A tryptophan sits on a helix of the endoribonuclease YoeB from Actinomycetes, with a proline-rich loop to one side and a run of acidic, nonpolar and polar helical residues to the other. This surface was the target of a nanobody, which was altered in steps, each starting from the best design so far, the current lead. All structures and binding outcomes described here were computed, and none was measured in the laboratory.

Target sequence: MARGNHGVGSRSHPLPTARSRPTPGPWDENAWDDYLWWQAQDRKVLRRINTLLTDIQRNGNDGIGKPEALKHDFAGYWSRRITDEHRLVYKIHANEIRVAACRYHYG

Starting nanobody: QVQLQESGGGLVQPGGSLRLSCAASGSIFSNGAVGWYRQVPGKERELVATITSSGRTFFADSARGRFTISRGNAKNTVYLQMNNLKPEDTAVYYCWSGNRRYWLEYTWGQGTQVTVSS

Predicted starting complex, target first:
């Protein structure tokens, strides 16, 4: 019965509380082609991208892969690190995860 | 839910050819990709080839130069032409579909066995 840090404790087996998880949304056409290219070329990178997408679904912009809000022409977008060379660039908009890039990185 | 059905597998001698077909029960080809994976017992499924709704193709290194992939949108069918088959191509081949809009909704067929041996 202990109250947690801010309210009445959840019952056993709780679902995520009031916040809904964002759902899959569209990929940019070039980003989709790069995802399919990774699927053909590098299984480890593809798995990392999928892991990051699952994490975004669960945690929004506060998860693994050093989330970073992008600026200037990409305001509203976020990045996650795939590798030293590659970034996953996405936006959560209207409760959808919209993917803008999954190859290379922006400056 | 869209269903995928593979056909065309079988037994073939090394150097031979087979053509696999994947028929879809719905309109999954308009906004995504369709392709083929294969699986050898005890190993993970691996990509063989993919074709997008715009007709772009991607091949794993093991397939490049020997396999071709094509799509007949009017029939909701994708074909994998496999030439110069080798014993290491022996596997269960699965048709796979992904949707650019709903990318977590992957669809798999039931698989078709390809066996390359003398």
């Amino acid at each position: 019965m202990a109250r947690g840090n801010h309210g009445v404790g959840s019952r056993s087996h709780p679902l995520p509380t009031a916040r809904s998880r964002p759902t899959p949304g569209p990929w940019d056409e070039n980003a989709w082609d790069d995802y399919l290219w990774w699927q053909a070329q590098d299984r480890k990178v593809l798995r990392r991208i999928n892991t990051l997408l699952t994490d975004i679904q669960r945690n929004g912009n506060d998860g693994i892969g050093k989330p970073e809000a992008l600026k200037h022409d990409f305001a509203g977008y976020w990045s996650r690190r795939i590798t030293d060379e590659h970034r996953l660039v996405y936006k959560i908009h209207a409760n959808e995860i919209r993917v803008a890039a999954c190859r290379y990185h922006y400056g | 839910q869209v269903q995928l059905q593979e056909s065309g597998g079988g037994l073939v001698q090394p150097g031979g050819s087979l053509r696999l077909s994947c028929a879809a029960s719905g309109s999954i080809f308009s906004n995504g990709a369709v392709g083929w994976y294969r699986q050898v017992p005890g190993k993970e499924r691996e990509l063989v080839a993919t074709i997008t709704s715009s007709g772009r193709t991607f091949f794993a290194d093991s397939a490049r130069g020997r396999f071709t992939i094509s799509r007949g949108n009017a029939k909701n069918t994708v074909y994998l032409q496999m030439n110069n088959l080798k014993p290491e191509d022996t596997a269960v081949y699965y048709c796979w579909s992904g949707n650019r809009r709903y990318w977590l909704e992957y669809t798999w067929g039931q698989g078709t066995q390809v066996t390359v041996s003398s």

Numbering runs sequentially along each chain and follows no antibody scheme. Every substitution was made in the nanobody.

The first step changed threonine 52 to serine, serine 54 to threonine and arginine 100 to serine. In CDR2, Thr52 had grazed target Asp33 and Leu36, and Ser54 target Glu29. In CDR3, Arg100 had hydrogen-bonded to the backbone of target Trp27 and lain against Trp27, Glu29 and Trp32. Predicted affinity increased, and this became the current lead. Ser52 hydrogen-bonded to target Asp33, Thr54 rested against Glu29, and Ser100 stayed against Trp27 and Trp32, keeping a backbone hydrogen bond to the former. The closer CDR2 fit may have outweighed losses elsewhere, including a salt bridge to target Arg47, but no single substitution could be credited.

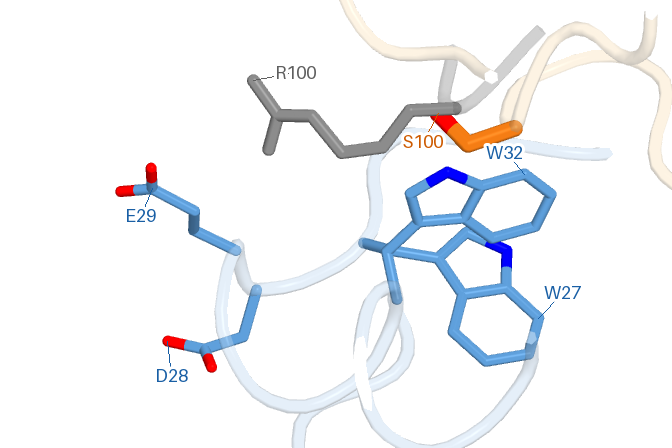
Arginine 100 to serine, with the old side chain in gray, the new in orange, and target Trp27, Asp28, Glu29 and Trp32 in blue. The close-ups each come from a single predicted structure, whose polar contacts are dashed; the discussion ignores those that don't recur across predictions.

Next came phenylalanine 58 to tryptophan, at a CDR2 position whose ring lay across target Asp33, Leu36 and Trp37. The substitution was computed to be strongly unfavorable. Tryptophan reached the same residues, but nanobody Thr50 lost its hydrogen bond to target Gln39, suggesting that the larger ring disturbed the neighboring fit.

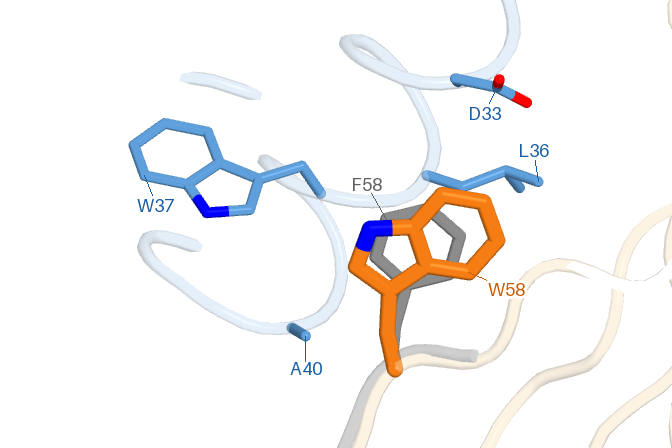
Phenylalanine 58 to tryptophan, beside target Asp33, Leu36, Trp37 and Ala40.

The third step paired phenylalanine 59 to asparagine with tryptophan 96 to lysine. Phe59 had only brushed target Ala40, whereas Trp96 had pressed against target Gln39. Predicted affinity decreased sharply, and the variant could not be placed reliably on the target. Trading a broad ring for a flexible, charged chain at the interface was a plausible cause, although either substitution could have contributed.

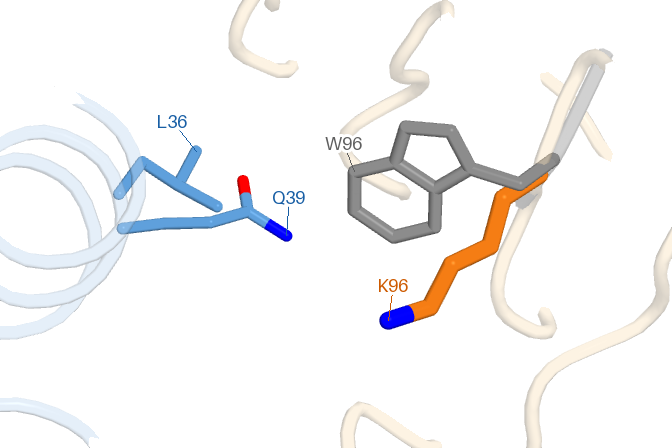
Tryptophan 96 to lysine near target Leu36 and Gln39, with the variant laid onto the earlier design's pose.

Glycine 32 to isoleucine was then tried with glutamate 105 to threonine. Nanobody Gly32, in CDR1, had made a backbone hydrogen bond to target Trp32, while Glu105 had no consistent partner. The pair was predicted to weaken binding. Neither new residue held a contact with the target, so the hydrogen bond was gone. A branched side chain may have prevented the close backbone approach that glycine allowed.

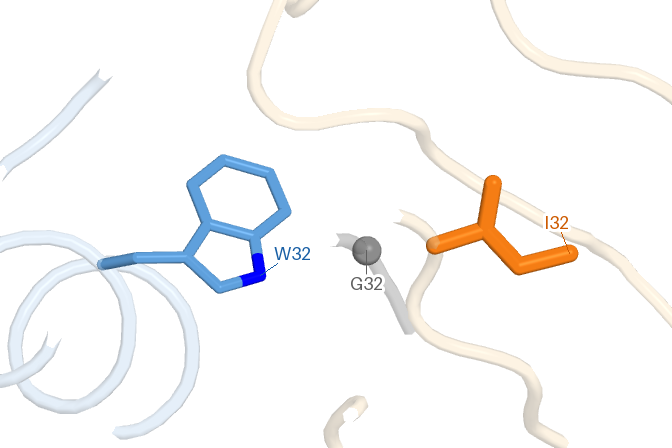
Glycine 32 to isoleucine, beside target Trp32.

The fifth step changed threonine 54 to aspartate, where the threonine had leaned on target Glu29. This was computed to be highly unfavorable, and no dependable bound arrangement emerged. The likely reason was repulsion, since the new carboxylate would have faced the target's acidic Glu29 and Asp33.

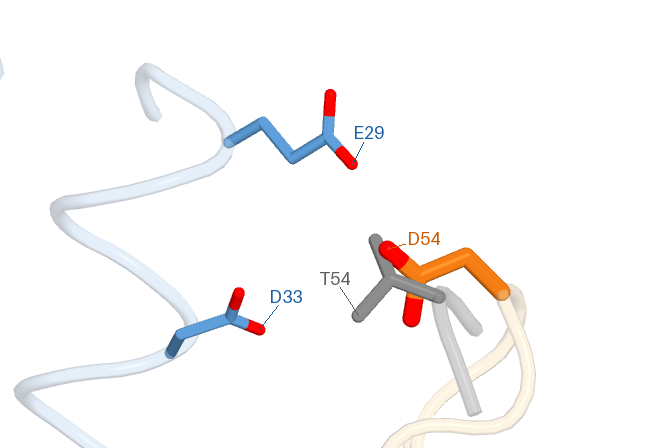
Threonine 54 to aspartate, near target Glu29 and Asp33.

Threonine 54 to lysine followed, together with tryptophan 103 to isoleucine. Thr54 had touched target Glu29, and Trp103 target Pro24, Leu53 and Ile97. Predicted affinity was essentially unchanged, so the current lead stayed. Lys54 formed a salt bridge with target Glu29, and Ile103 settled among target Pro24, Trp27, Trp32 and Tyr35. Surface salt bridges often yield little because both charges must shed water, though the substitutions might also have offset each other.

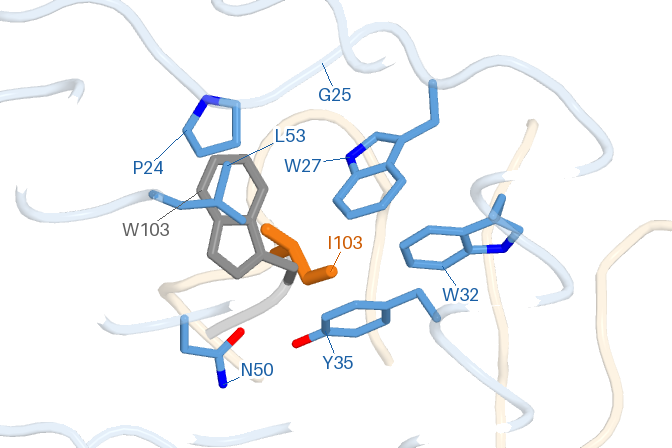
Tryptophan 103 to isoleucine, among target residues including Pro24, Trp27, Trp32, Tyr35 and Leu53.

The seventh step combined leucine 104 to valine with tyrosine 106 to glycine. Leu104 had rested on target Asn50, and Tyr106 had lightly touched target Tyr35 and Gln39. Binding was predicted to weaken greatly, and the nanobody's position became uncertain. Shortening both side chains may have removed support for CDR3, with glycine loosening the loop further.

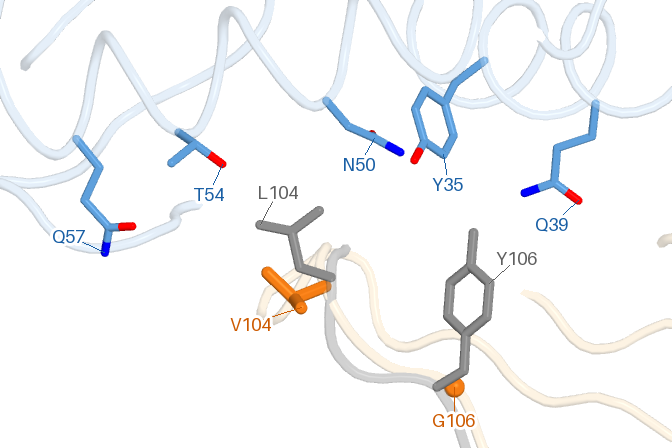
Leucine 104 to valine and tyrosine 106 to glycine, near target Tyr35, Gln39, Asn50, Thr54 and Gln57.

The eighth step changed glycine 32 to leucine, arginine 56 to tyrosine and phenylalanine 58 to tryptophan. Gly32 had hydrogen-bonded to target Trp32, Arg56 had lain against target Asp33, and Phe58 had covered target Asp33, Leu36 and Trp37. A large decrease in predicted affinity followed, with no trustworthy pose. Trp58 had already been computed to be costly alone, so the effects of the other substitutions could not be read.

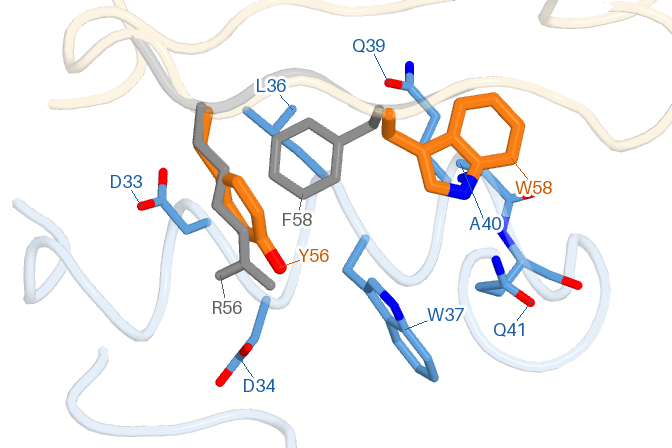
Phenylalanine 58 to tryptophan and arginine 56 to tyrosine, laid onto the earlier design's pose near target Asp33, Leu36 and Trp37.

Glycine 98 to leucine altered a CDR3 position that had no lasting contact with the target. It was computed to be favorable and was carried forward. Leu98 reached target Trp32, and nanobody Trp103 gained contacts with target Trp32 and Tyr35. The added nonpolar side chain probably helped CDR3 cover this aromatic patch.

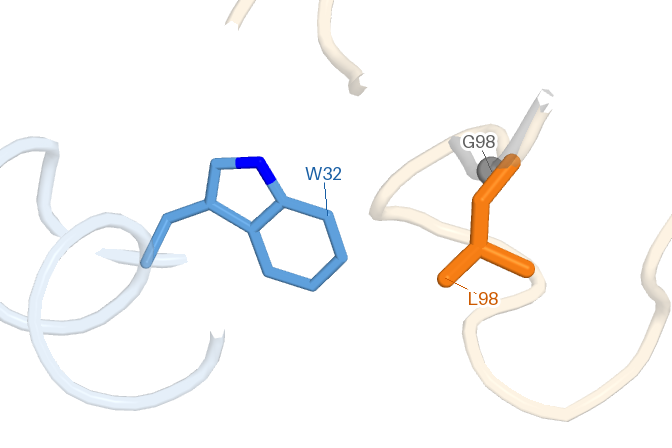
Glycine 98 to leucine, beside target Trp32.

The tenth step changed threonine 54 to arginine, phenylalanine 58 to lysine and arginine 101 to histidine. Thr54 had touched target Glu29, and Phe58 the target helix around Leu36. Arg101 had lain against target Gly25 while forming a salt bridge with target Glu96. Predicted affinity decreased steeply, and the complex was too uncertain to show new contacts. Placing a charge on a largely nonpolar patch and removing the arginine's ion pair were both plausible causes.

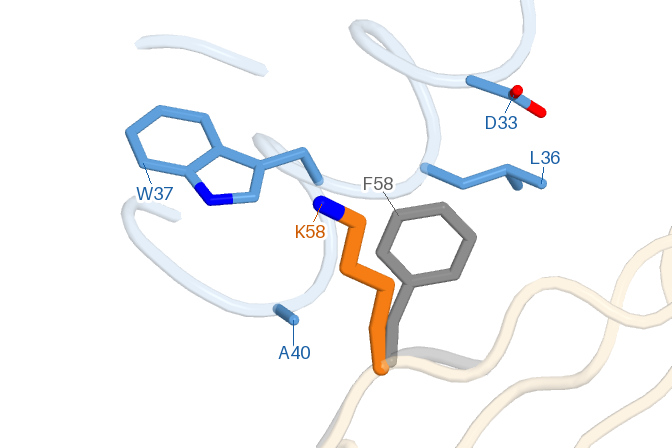
Phenylalanine 58 to lysine, laid onto the earlier design's pose beside target Asp33, Leu36, Trp37 and Ala40.

Phenylalanine 58 to glycine, serine 100 to alanine and leucine 104 to phenylalanine came next. Phe58 had covered its helical patch, Ser100 had engaged target Trp27 and Trp32, and Leu104 had met target Asn50. The combination was predicted to weaken binding severely. Ala100 touched target Trp27 and Trp32, and Phe104 reached those rings as well as Tyr35 and Leu53. Gly58, however, held no contact, and nanobody Thr50 and Glu44 lost their bonds to target Gln39 and Arg43, respectively. New packing in CDR3 apparently could not repay the losses along the helix.

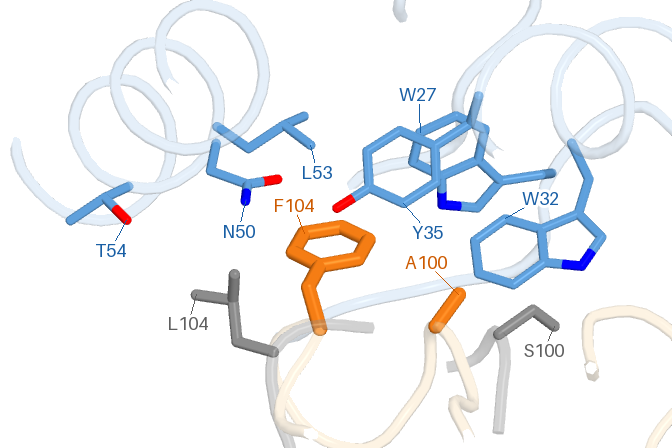
Leucine 104 to phenylalanine and serine 100 to alanine, near target Trp27, Trp32, Tyr35, Asn50 and Leu53.

The twelfth step joined threonine 54 to glycine with tryptophan 103 to isoleucine. Thr54 had rested on target Glu29, and Trp103 had spanned target Pro24, Trp27, Trp32, Tyr35 and Leu53. The pair was predicted to strengthen binding, and both entered the current lead. Gly54 made no stable contact, Ile103 kept target Trp27, Trp32 and Tyr35, and nanobody Leu98 drew away from Trp32. These reduced contacts did not explain the gain. Ile103 had also appeared in the sixth step, but with Lys54 and without Leu98, so its own contribution remained unresolved.

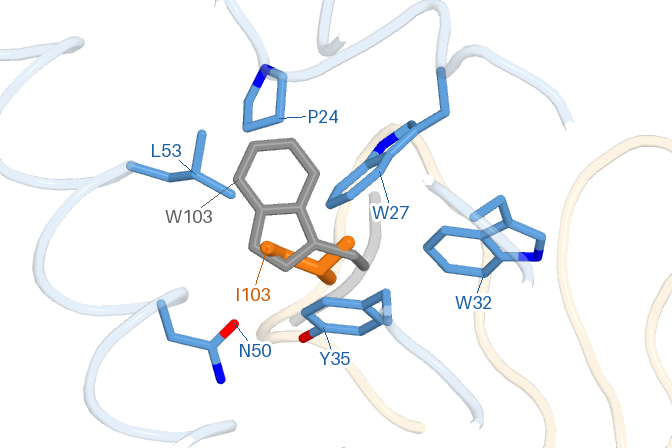
Tryptophan 103 to isoleucine, with target Pro24, Trp27, Trp32, Tyr35, Asn50 and Leu53.

The next step changed phenylalanine 58 to methionine, arginine 101 to serine and tyrosine 106 to phenylalanine. Phe58 had lain on the target helix, Arg101 had paired with target Glu96, and Tyr106 by now hydrogen-bonded to target Gln39. The set was computed to be very unfavorable and gave no reliable pose. It removed a ring, a charge and a hydroxyl, any of which could have mattered.

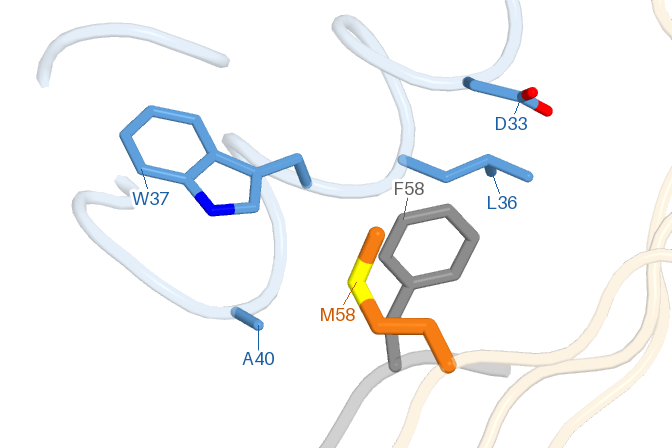
Phenylalanine 58 to methionine, beside target Asp33, Leu36, Trp37 and Ala40.

Phenylalanine 58 to asparagine was tried alone, replacing the ring that lay on target Asp33, Leu36 and Trp37. Predicted affinity decreased greatly. Asn58 only skimmed the patch, and nanobody Thr50 lost its hold on target Leu36 and Gln39, although Leu98 regained target Trp32. A small polar amide seemed unable either to cover this surface or to keep its neighbor seated.

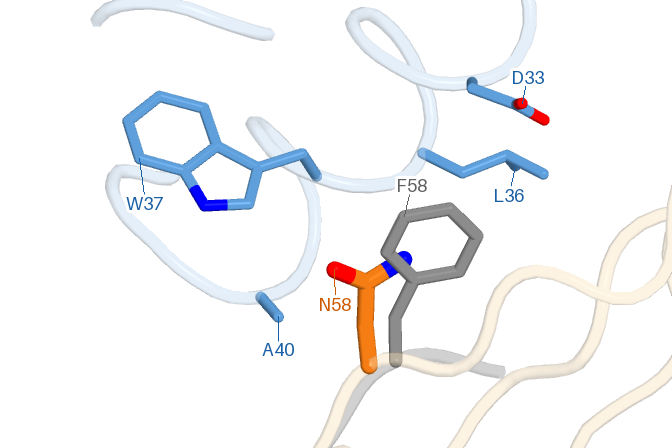
Phenylalanine 58 to asparagine, beside target Asp33, Leu36, Trp37 and Ala40.

The fifteenth step changed phenylalanine 58 to leucine, at the same patch, and tyrosine 106 to histidine, where the tyrosine had bonded to target Gln39. This was computed to be unfavorable. Leu58 retained only target Trp37, His106 scarcely reached Gln39, and nanobody Thr50 again lost its contacts. Nanobody Tyr37 and Arg56 gained hydrogen bonds to target Gln39 and Asn30, respectively. The predicted loss was milder than with asparagine, perhaps because nonpolar leucine partly stood in for the ring.

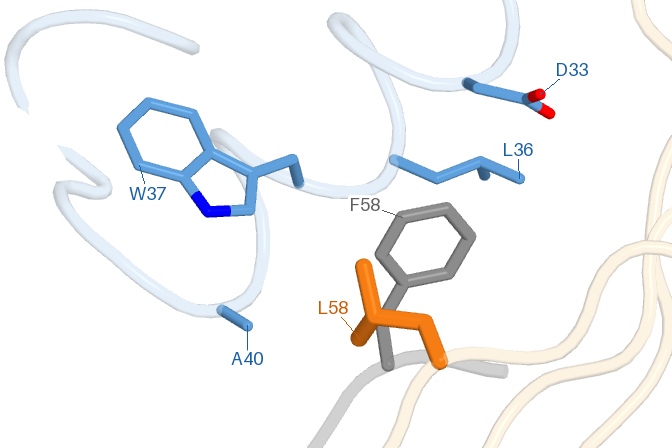
Phenylalanine 58 to leucine, beside target Asp33, Leu36, Trp37 and Ala40.

Phenylalanine 58 to glycine was then combined with serine 100 to leucine and arginine 101 to leucine. On the target, Phe58 had covered the helix, Ser100 had met Trp27 and Trp32, and Arg101 had met Gly25 and Glu96. Binding was predicted to weaken drastically, leaving no well-defined complex. Loss of the ring and the salt bridge could have accounted for this, whatever Leu100 did.

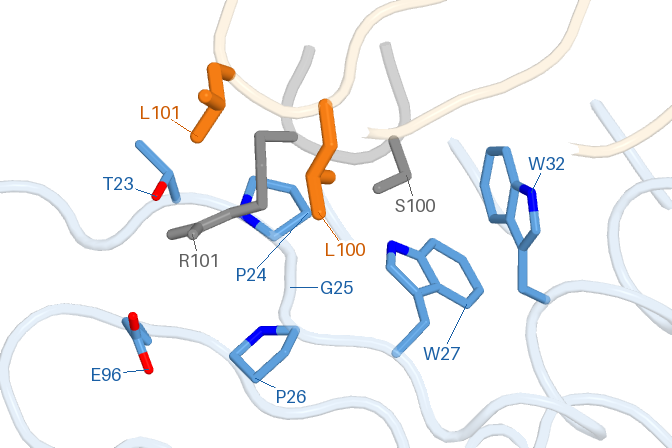
Arginine 101 to leucine and serine 100 to leucine, near target Thr23 through Trp27, Trp32 and Glu96.

The seventeenth step changed arginine 101 to tyrosine and tyrosine 106 to leucine, residues that had bonded to target Glu96 and Gln39, respectively. Predicted affinity decreased by a wide margin. Tyr101 lay along target Gly25 and Pro26, Leu106 found no steady partner, and other CDR3 residues gained contacts with target Thr23, Trp32 and Leu53. The extra packing appeared to be a poor exchange for the salt bridge and hydrogen bond.

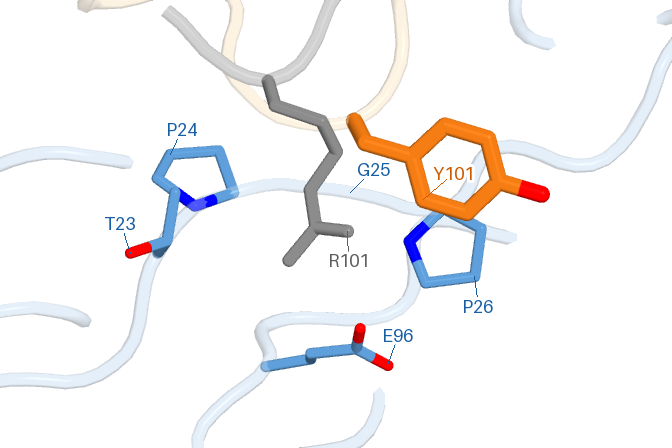
Arginine 101 to tyrosine, near target Thr23 through Pro26 and Glu96.

Serine 52 to glycine was paired with tyrosine 106 to tryptophan. Ser52 had made only glancing contact with target Trp32, Asp33 and Leu36, while Tyr106 had hydrogen-bonded to target Gln39. The pair was computed to be unfavorable. Gly52 just brushed target Leu36, and Trp106 grazed target Gln39 and Leu46. Losing the tyrosine's hydrogen bond may have been responsible, although nanobody Tyr37 gained one to Gln39 and the serine's role was not isolated.

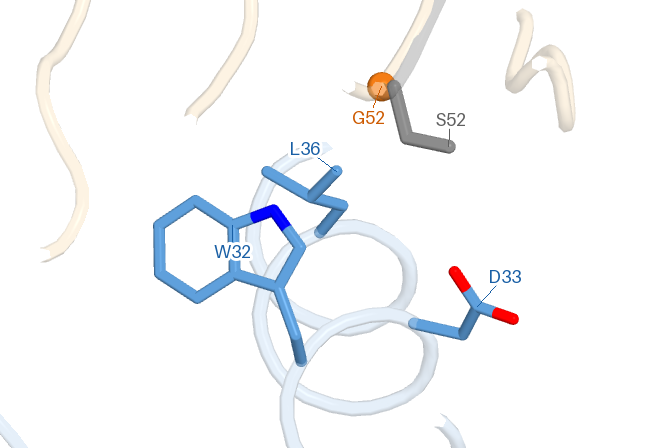
Serine 52 to glycine, beside target Trp32, Asp33 and Leu36.

The best design was therefore the one from the twelfth step, with a predicted affinity far above that of the start and a confidently modelled interface. It carried threonine 52 to serine, serine 54 to glycine, glycine 98 to leucine, arginine 100 to serine and tryptophan 103 to isoleucine.

Final nanobody: QVQLQESGGGLVQPGGSLRLSCAASGSIFSNGAVGWYRQVPGKERELVATISSGGRTFFADSARGRFTISRGNAKNTVYLQMNNLKPEDTAVYYCWSLNSRYILEYTWGQGTQVTVSS

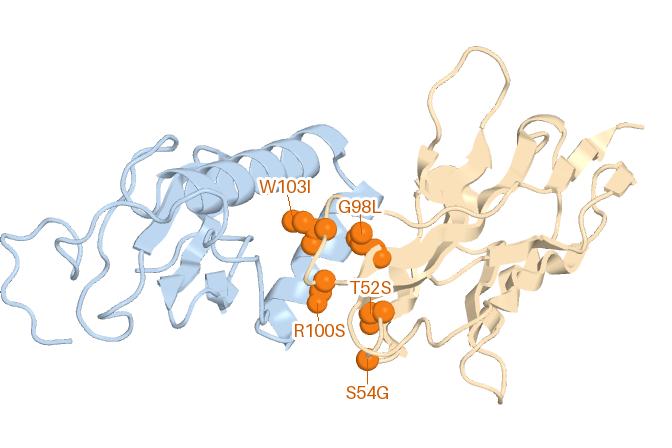
The whole final complex, with the target in pale blue, the nanobody in pale orange and the side chains that differ from the start as orange spheres.

Along the target helix, the predictions favored phenylalanine at nanobody position 58, lying across target Asp33, Leu36 and Trp37. Every variant that replaced it fared worse, including those with tryptophan or asparagine alone. Around it, nanobody Arg56 paired with target Asp33, and nanobody Ala33 and Thr50 touched Leu36. Target Gln39 was held by hydrogen bonds from nanobody Thr50 and Tyr106 and by packing from Leu47 and Trp96.

At the target's aromatic patch of Trp27, Trp32 and Tyr35, the predictions favored a nonpolar side chain at nanobody position 103, small residues making backbone hydrogen bonds at 32 and 100, and leucine over glycine at 98, although its contact did not persist. They also favored keeping nanobody Arg101 opposite target Glu96. Apart from position 98, these preferences rested on combined substitutions. The changes to avoid were an acidic residue at position 54 beside target Glu29, a bulkier or more polar residue at 58, and extra nonpolar contact bought at the expense of the bonds to target Gln39 and Glu96.